Biochemist: The target is the uncharacterized protein YunG from Bacillus subtilis: MEHVKYILKQSWSRHSSSKWTEECPSCGQCGVTALVIQDHFGGTIFKTRVDESWHFYNSINGVVYDFTSEQFQAPIEYQHIPSSREEAFLDTNEEQYQHLREAFSRHMNSISEET

The starting antibody Fv, with heavy (HC) and light (LC) chains each numbered sequentially, is: VH: QVQLVQSGAEVKKPGASVKVSCKAFGYTFTNFLIHWVRQAPGQGLEWVGWINPNSGFTNYAQKFQGRVTMTRDTSISTAYMELSRLRSDDTAVYYCARSEYFQLALDIWGQGTMVTVSS VL: DIQMTQSPSSVSASVGDRVTIACRASESVYNYLNWYQQRPGKAPQLLIYAASSLQSGVPSRFSGSGSGTDFTLTINSLQPEDFATYYCQQGWLFKLTFGGGTKLEIK

Predicted complex (target, then binder):
Amino acid sequence: MEHVKYILKQSWSRHSSSKWTEECPSCGQCGVTALVIQDHFGGTIFKTRVDESWHFYNSINGVVYDFTSEQFQAPIEYQHIPSSREEAFLDTNEEQYQHLREAFSRHMNSISEET
Amino acid sequence: QVQLVQSGAEVKKPGASVKVSCKAFGYTFTNFLIHWVRQAPGQGLEWVGWINPNSGFTNYAQKFQGRVTMTRDTSISTAYMELSRLRSDDTAVYYCARSEYFQLALDIWGQGTMVTVSS
Amino acid sequence: DIQMTQSPSSVSASVGDRVTIACRASESVYNYLNWYQQRPGKAPQLLIYAASSLQSGVPSRFSGSGSGTDFTLTINSLQPEDFATYYCQQGWLFKLTFGGGTKLEIK
């Protein structure tokens, strides 16, 4: 769990969401992150209502994960409403998705320098 | 019931390649990572890499980058490791082992495949 | 690359003894630290995962402790079947590194 969040933090950028900042790297990333996590680990995409918007997250092997929960100032209510890749894409676009997908794969496979 | 069964021992000459198979039984193959770990005679354990059978993504130890290829066939629940340009110091028992995605603890191991590289 | 230093490299002990094996990481691996037992001629077997969690079927005389960089495997009241080689392994950031091993021999 924690090392996936670490790799995501290294992979998120303004190219995966226009709301990205150094202070909130996970801001605006929930849809694109749910897609990339499903690509790597399978499972299903859930959604829950946060204010006036849908928030997307993952279920992997029957366990619920919200990798972008740090964008919220307070705990949110998780309704576990089934969603889809199509719905999660409403929160992103193909260019942002491909950018995060490639960045996540790169950071998962990066070679440490010998120094 | 949950087990990993590997292909038989191999004897190779330097410069050749070897491909070892690892067939999974008793669990959903695509829900776990498959790792390869080797052990030279009288030596410790050395991680070679993993494959995610669900996605096909791989992660290799730096030492093996460029010489190892890991693949899988989900229709027969089987993972493969191919090591090329073999040298005598590649002589080892090669294990496959599975892990959950996030804890990376190797909870089920295959019986091992001895690969001997000699001229 | 995270290096795992395991000590001692070998230890002689008697049945009934208490043995402690140490494992140190070159940087924090949090609780992504696992312990294995390998009997001669056999594949390794998982003993402890997530630093301190006992794998199903493993006797309660085995315990793990630590977090971050310093970890310990403790075996209370050694049994004849416990004479084996023990390995620690880190799994932080999806790359694995094993310690060099500790051979536990009968005194």

Structural biologist: All structures and effects discussed here come from computation, not from experiment.

Biochemist: Does LC K95L reduce how well the binder holds onto the target?

Structural biologist: Yes, the predicted hold is greatly reduced. LC Lys95, in CDR-L3, only grazes the target's Met108 and Asn109, yet with leucine no reliable complex emerges. Such light contacts don't explain so large a loss.

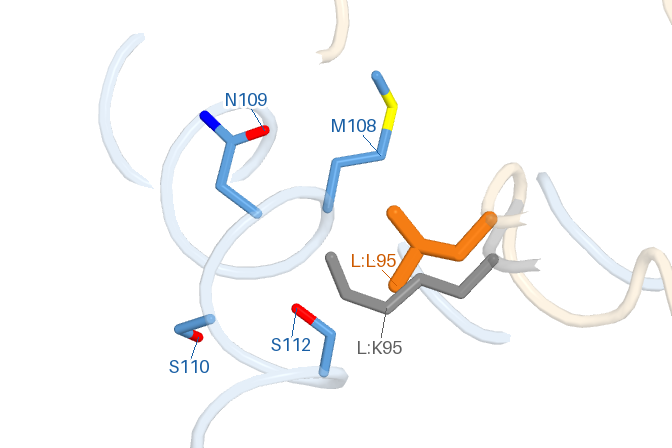
LC K95L beside target Met108, Asn109, Ser110 and Ser112, with the old side chain gray, the new one orange and target residues blue. These views use one predicted model apiece and draw its polar contacts as dashes; the description keeps to bonds found in a majority of the models.

Biochemist: Assess whether HC F102V damages binding.

Structural biologist: It does; predicted binding suffers badly. HC Phe102, in CDR-H3, lies against the target's Val4, Phe41, Ile60 and Tyr65, and its backbone hydrogen-bonds to target His3. The valine variant cannot be placed with confidence. Phenylalanine suits that hydrophobic patch, but without a dependable structure the cause of the loss is uncertain.

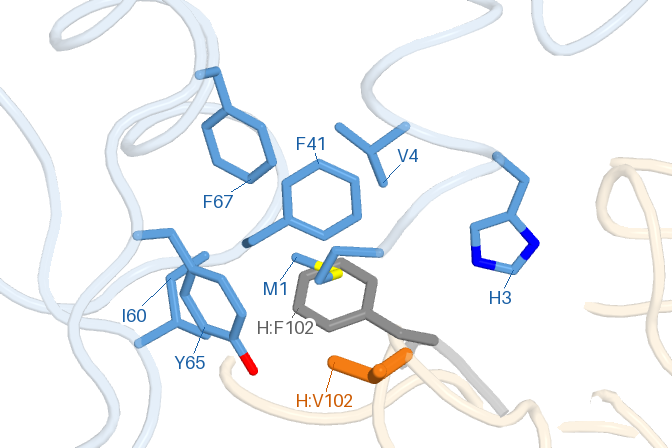
HC F102V with target His3, Val4, Phe41, Ile60 and Tyr65.

Biochemist: Does HC S55T disrupt association with the target?

Structural biologist: No, association is predicted to improve. HC Ser55, in CDR-H2, rests against target His40 near the end of a helix. Threonine keeps that contact, hydrogen-bonds to the His40 backbone and reaches target Phe41. Its extra methyl group probably gives a closer fit beside these rings. This variant becomes the parent for the next comparison.

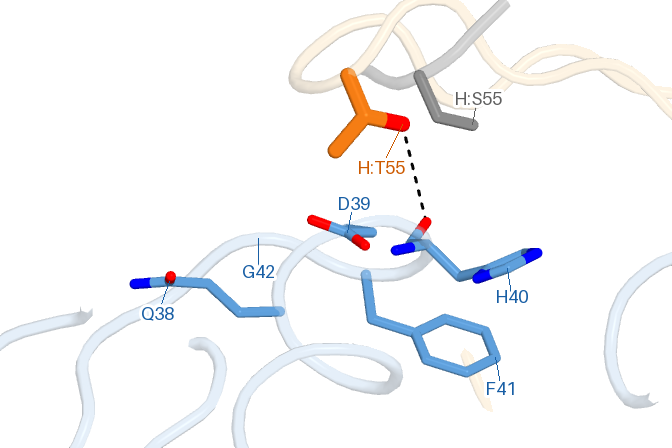
HC S55T with target Asp39, His40 and Phe41.

Biochemist: Suppose someone swaps in LC Y32T and LC W92K. Is that an upgrade?

Structural biologist: No, a large predicted downgrade. LC Tyr32, in CDR-L1, hydrogen-bonds to the backbone of target Glu2 and leans on His3, while LC Trp92, in CDR-L3, covers the target's Glu2, His3 and Tyr6. With both replaced, no credible binding arrangement appears. Losing two aromatic rings from this N-terminal helix is a plausible cause, though the effects can't be separated.

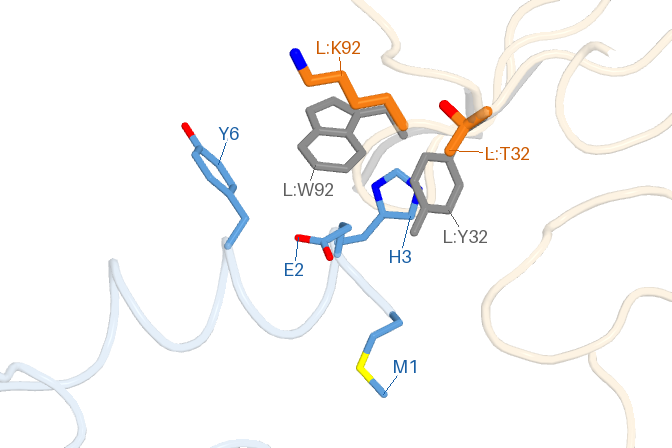
LC Y32T and LC W92K with target Met1, Glu2, His3 and Tyr6.

Biochemist: Would a variant with HC Y101I and LC K95R bind less well than the parent?

Structural biologist: No, it is expected to bind better. In CDR-H3, HC Tyr101 touches target Phe41 and Ile60, and isoleucine keeps only Phe41. LC Lys95 rests on target Asn109 in this parent; arginine, with its broad guanidinium group, adds a hydrogen bond to that residue's backbone and contact with Ser110.

Elsewhere, HC Phe57, Asn59 and Phe102 gain contact with target Met108, Asn109 and His3, respectively, while LC Leu93 lets go of His3. The arginine's bond may help, but neither mutation can take sole credit. Both are carried forward.

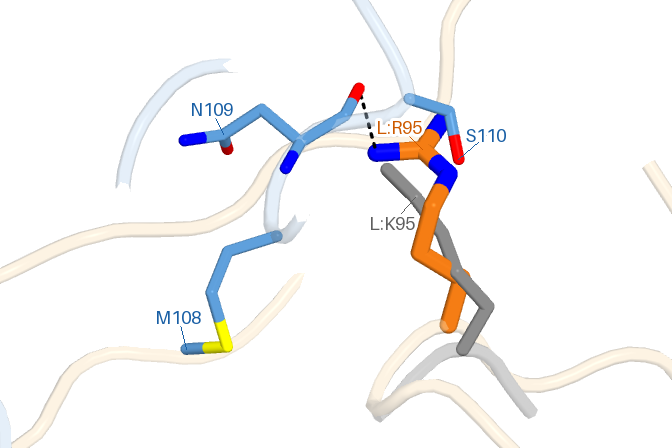
LC K95R with target Met108, Asn109 and Ser110.

Biochemist: Does HC T55V loosen the hold on the target?

Structural biologist: No, the modelled hold becomes slightly firmer. Valine has a methyl where threonine has a hydroxyl, and it loses the bond to the target's His40 backbone and the contact with Phe41 while staying against His40. That suggests a branched shape matters more here than the hydrogen bond, although the contacts don't explain the small gain. Valine joins the parent.

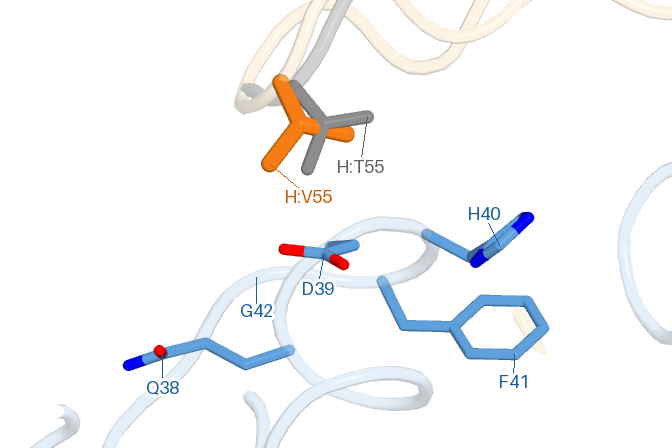
HC T55V with target Asp39, His40 and Phe41.

Biochemist: Assess whether LC W92L harms binding.

Structural biologist: It does; computed binding suffers. Tryptophan spans the target's Glu2, His3 and Tyr6, whereas leucine reaches only His3. Hydrogen bonds from HC Asn59 to target Met108 and from HC Phe102 to target His3 also disappear, though LC Asp1 gains bonds to target Ser112. Being hydrophobic seems insufficient here without the breadth of the indole ring.

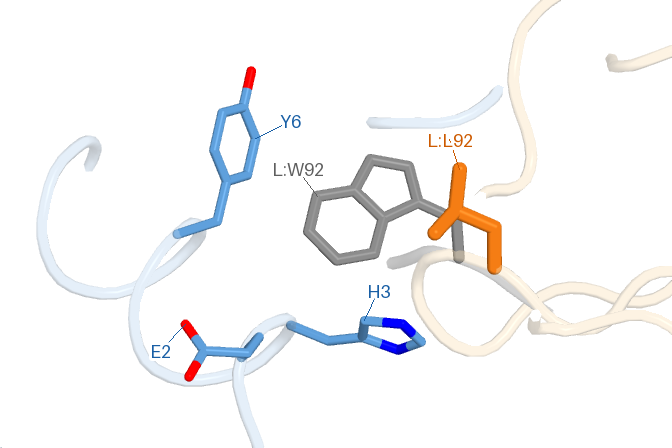
LC W92L with target Glu2, His3 and Tyr6.

Biochemist: Do HC I101L and LC Y32E together disrupt association?

Structural biologist: No, predicted association is essentially unaffected, so the parent stays. HC Ile101 sits against target Phe41, while leucine merely brushes Phe41, Ile60 and Asn61. LC Glu32 still touches target His3 and hydrogen-bonds to it, replacing tyrosine's bond to the Glu2 backbone. Target His3 also trades a backbone partner, HC Phe102, for LC Leu93. The gains and losses may simply cancel.

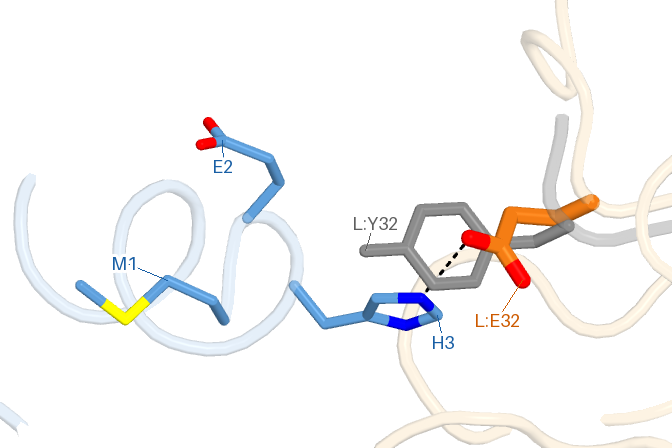
LC Y32E with target Met1, Glu2 and His3.

Biochemist: Suppose LC Y32E comes with HC F57Y instead. Is that an upgrade?

Structural biologist: No, more of a wash in the predictions. HC Phe57, in CDR-H2, lies against target His40. Tyrosine keeps that contact, adds target Met108 and, now offering a hydroxyl, hydrogen-bonds to Ser105 and Asn109. LC Glu32 again bonds to target His3 in place of Glu2, and HC Phe102 loses His3. New hydrogen bonds may barely repay the cost of stripping water from polar groups. Neither mutation is kept.

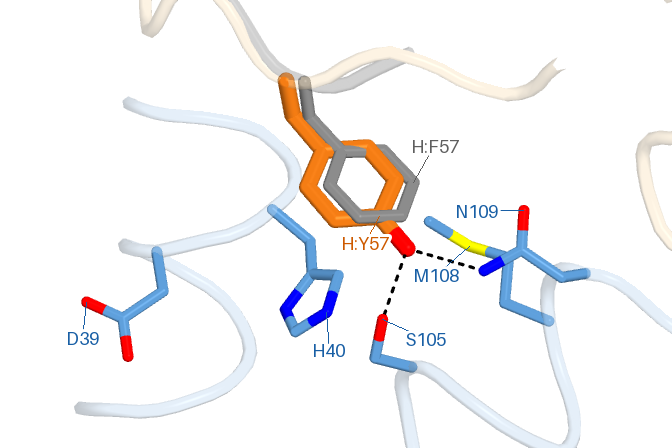
HC F57Y with target His40, Ser105, Met108 and Asn109.

Biochemist: Would the variant with HC V55S and LC L93S bind less well than the parent?

Structural biologist: Yes, far less well, by prediction. HC Ser55 exchanges valine's packing against target His40 for hydrogen bonds to the Asp39 and His40 backbones. In CDR-L3, LC Leu93 nestles against target Tyr6 and Ile7, but serine leaves them and touches Ile111. HC Asn59 and Phe102 also lose their bonds to target Met108 and His3. Lost nonpolar packing probably outweighs the new polar contacts, though each mutation's share is unknown.

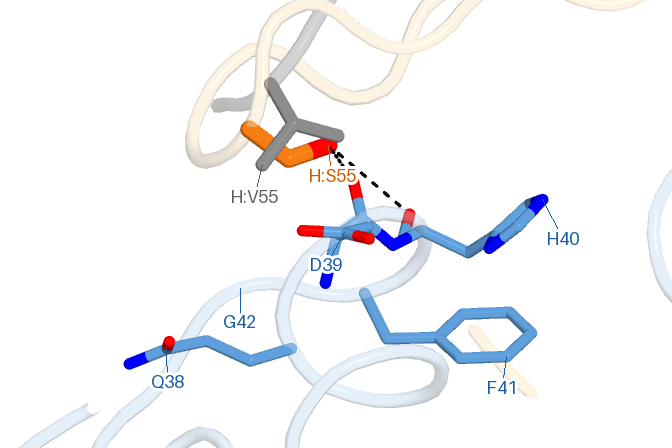
HC V55S with target Asp39, His40 and Phe41.

Biochemist: Do HC N31Q and HC T58H weaken the binder's hold?

Structural biologist: No, the computed hold is about the same. In CDR-H1, HC Gln31 touches target Asn61 and bonds to it through the binder's backbone, as asparagine does, which may be why side-chain length matters little. HC position 58, in CDR-H2, only skims target Asn109 with either residue. HC Asn59 gains a bond to Asn109, but the parent stays.

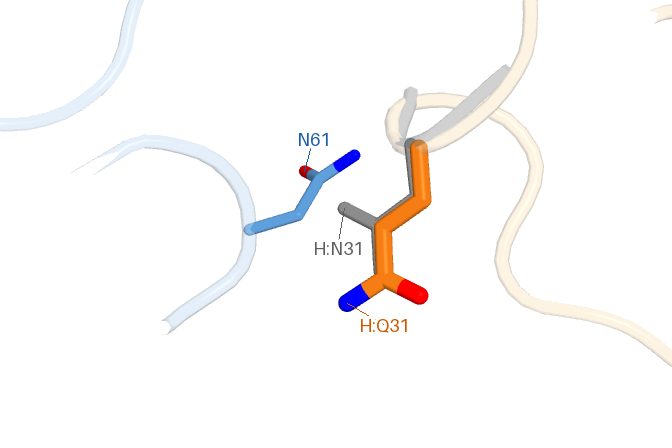
HC N31Q with target Asn61.

Biochemist: Assess whether LC Y32E with LC R95K damages binding.

Structural biologist: It does; binding is predicted to suffer. LC Glu32 makes the same switch from target Glu2 to His3. LC Lys95 gives up arginine's bond to the target's Asn109 backbone and instead meets Ile111 and bonds to Ser112. The HC gains bonds to that tail but loses those to target His3, His40 and Met108. Since LC Y32E appears in two neutral variants, suspicion falls on losing arginine, although that isn't isolated.

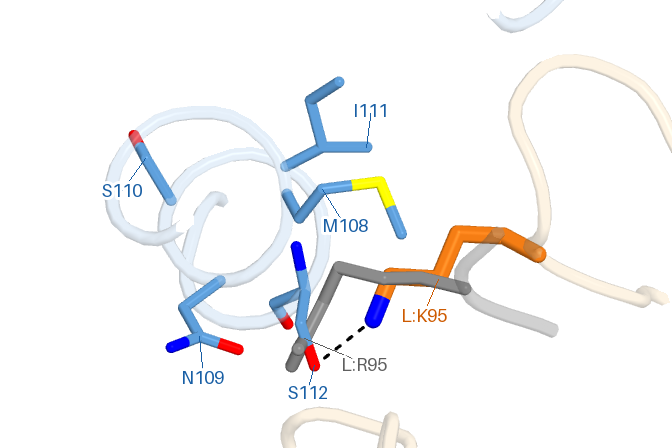
LC R95K with target Asn109, Ser110, Ile111 and Ser112.

Biochemist: Does HC L104K disrupt association?

Structural biologist: Yes, modelled association is severely disrupted. HC Leu104, in CDR-H3, has only a glancing contact with target His3, yet the lysine variant yields no trustworthy complex. That contact can't account for it; perhaps leucine supports the loop in a place where a charge is poorly tolerated.

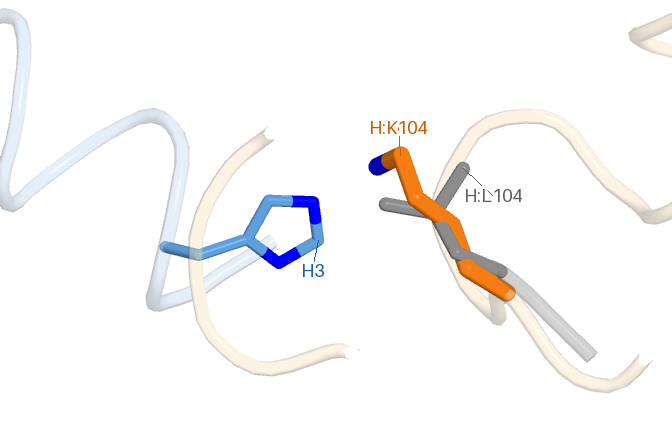
HC L104K with target His3.

Biochemist: Suppose someone swaps in LC W92D. Would that improve binding?

Structural biologist: No, it is a predicted downgrade. Aspartate hydrogen-bonds to target His3 but gives up tryptophan's packing across Glu2, His3 and Tyr6. LC Leu93 also loses target Ile7, and HC Phe102 loses His3. As with leucine, a smaller side chain seems unable to replace a broad ring on this helix.

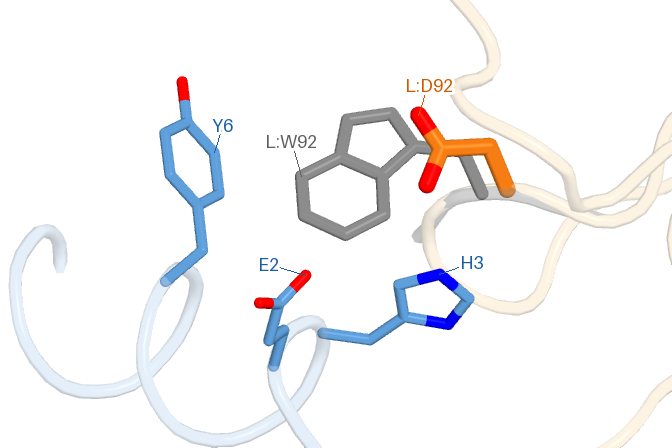
LC W92D with target Glu2, His3 and Tyr6.

Biochemist: Would the HC F102T variant bind less well than the parent?

Structural biologist: No, it is expected to bind about as well. Threonine touches only target Met1, abandoning His3 and the hydrophobic patch. LC Arg95 loses its bond to target Asn109, while HC Phe57 reaches target Ser110 and HC Thr58 bonds to Ser110 and Ser112, which may compensate. Similarly sized valine fares far worse in the starting design, so size alone can't explain both results, and the different parent may matter. Phenylalanine stays.

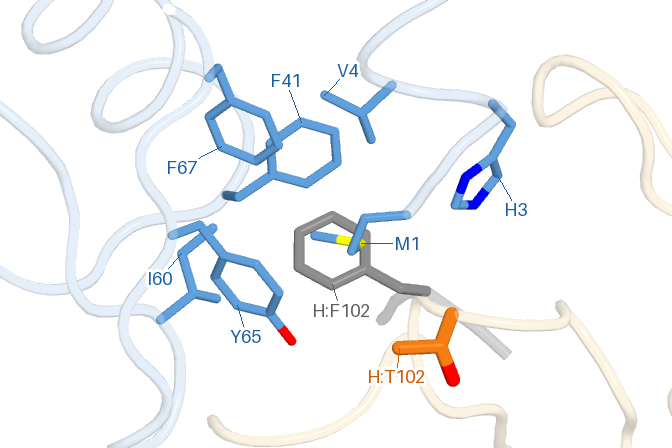
HC F102T with target Met1, His3, Val4, Phe41, Ile60 and Tyr65.

Biochemist: Do HC V55T and LC R95I reduce the hold on the target?

Structural biologist: No, the predicted hold hardly changes, and neither is kept. HC Thr55 regains its bond to the target's His40 backbone and adds contact with Asp39 and Phe41. LC Ile95 still touches target Asn109 but loses arginine's hydrogen bond and the Ser110 contact. In this setting a nonpolar residue is tolerated at LC position 95, so leucine's earlier result implies no strict need for charge.

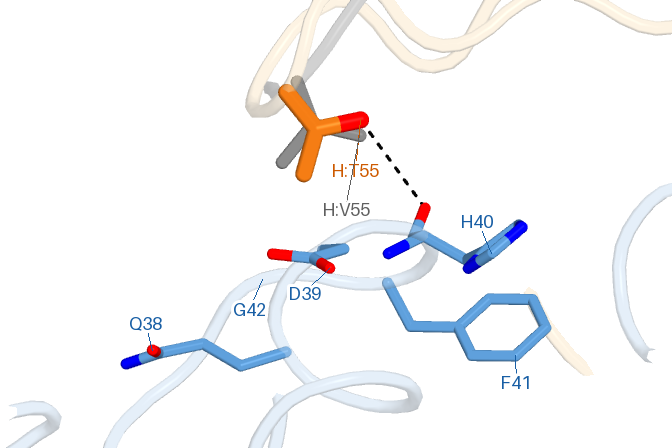
HC V55T with target Asp39, His40 and Phe41.

Biochemist: Which design ranks best overall?

Structural biologist: The one carrying HC S55V, HC Y101I and LC K95R relative to the start. Its predicted binding is far better than the starting design's, with moderate confidence in the modelled interface. Its sequence is: VH: QVQLVQSGAEVKKPGASVKVSCKAFGYTFTNFLIHWVRQAPGQGLEWVGWINPNVGFTNYAQKFQGRVTMTRDTSISTAYMELSRLRSDDTAVYYCARSEIFQLALDIWGQGTMVTVSS VL: DIQMTQSPSSVSASVGDRVTIACRASESVYNYLNWYQQRPGKAPQLLIYAASSLQSGVPSRFSGSGSGTDFTLTINSLQPEDFATYYCQQGWLFRLTFGGGTKLEIK

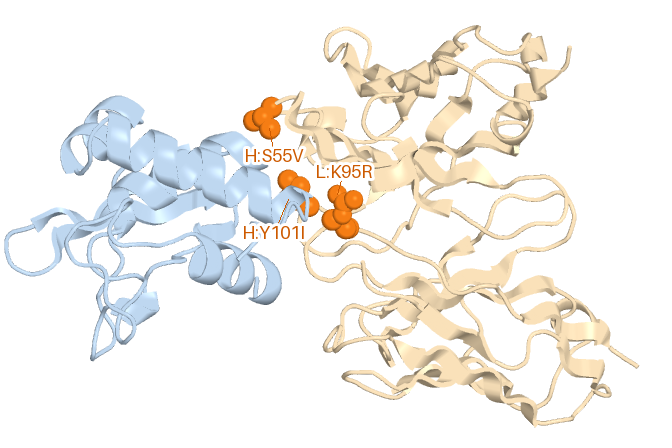
The whole final complex, with the target pale blue, the binder pale orange and the changed side chains, HC Val55, HC Ile101 and LC Arg95, as orange spheres.

Biochemist: What does this target want from a binder?

Structural biologist: The predictions favor broad aromatic and nonpolar cover on the target's N-terminal helix, from Glu2 to Ile7, supplied by LC Tyr32, Trp92, Leu93 and Phe94. Tryptophan is preferred at LC position 92, while glutamate appears tolerable at LC position 32 in some pairings.

Around target His40 and Phe41, they favor a small branched residue at HC position 55, with valine just ahead of threonine. The best design also has an aromatic ring at HC position 57, isoleucine at 101 and phenylalanine at 102, although threonine there is comparable. Near target Met108 to Ser110, it uses HC Trp50, HC Asn59 and LC Arg95, the last two bonding to the target's backbone.

The predictions argue against shrinking LC Trp92, putting serine at both HC position 55 and LC position 93, or placing lysine at HC position 104. LC Leu95 and HC Val102 are also disfavored, at least in the starting design. Extra hydrogen bonds alone don't reliably improve predicted binding, especially when packing is lost in exchange.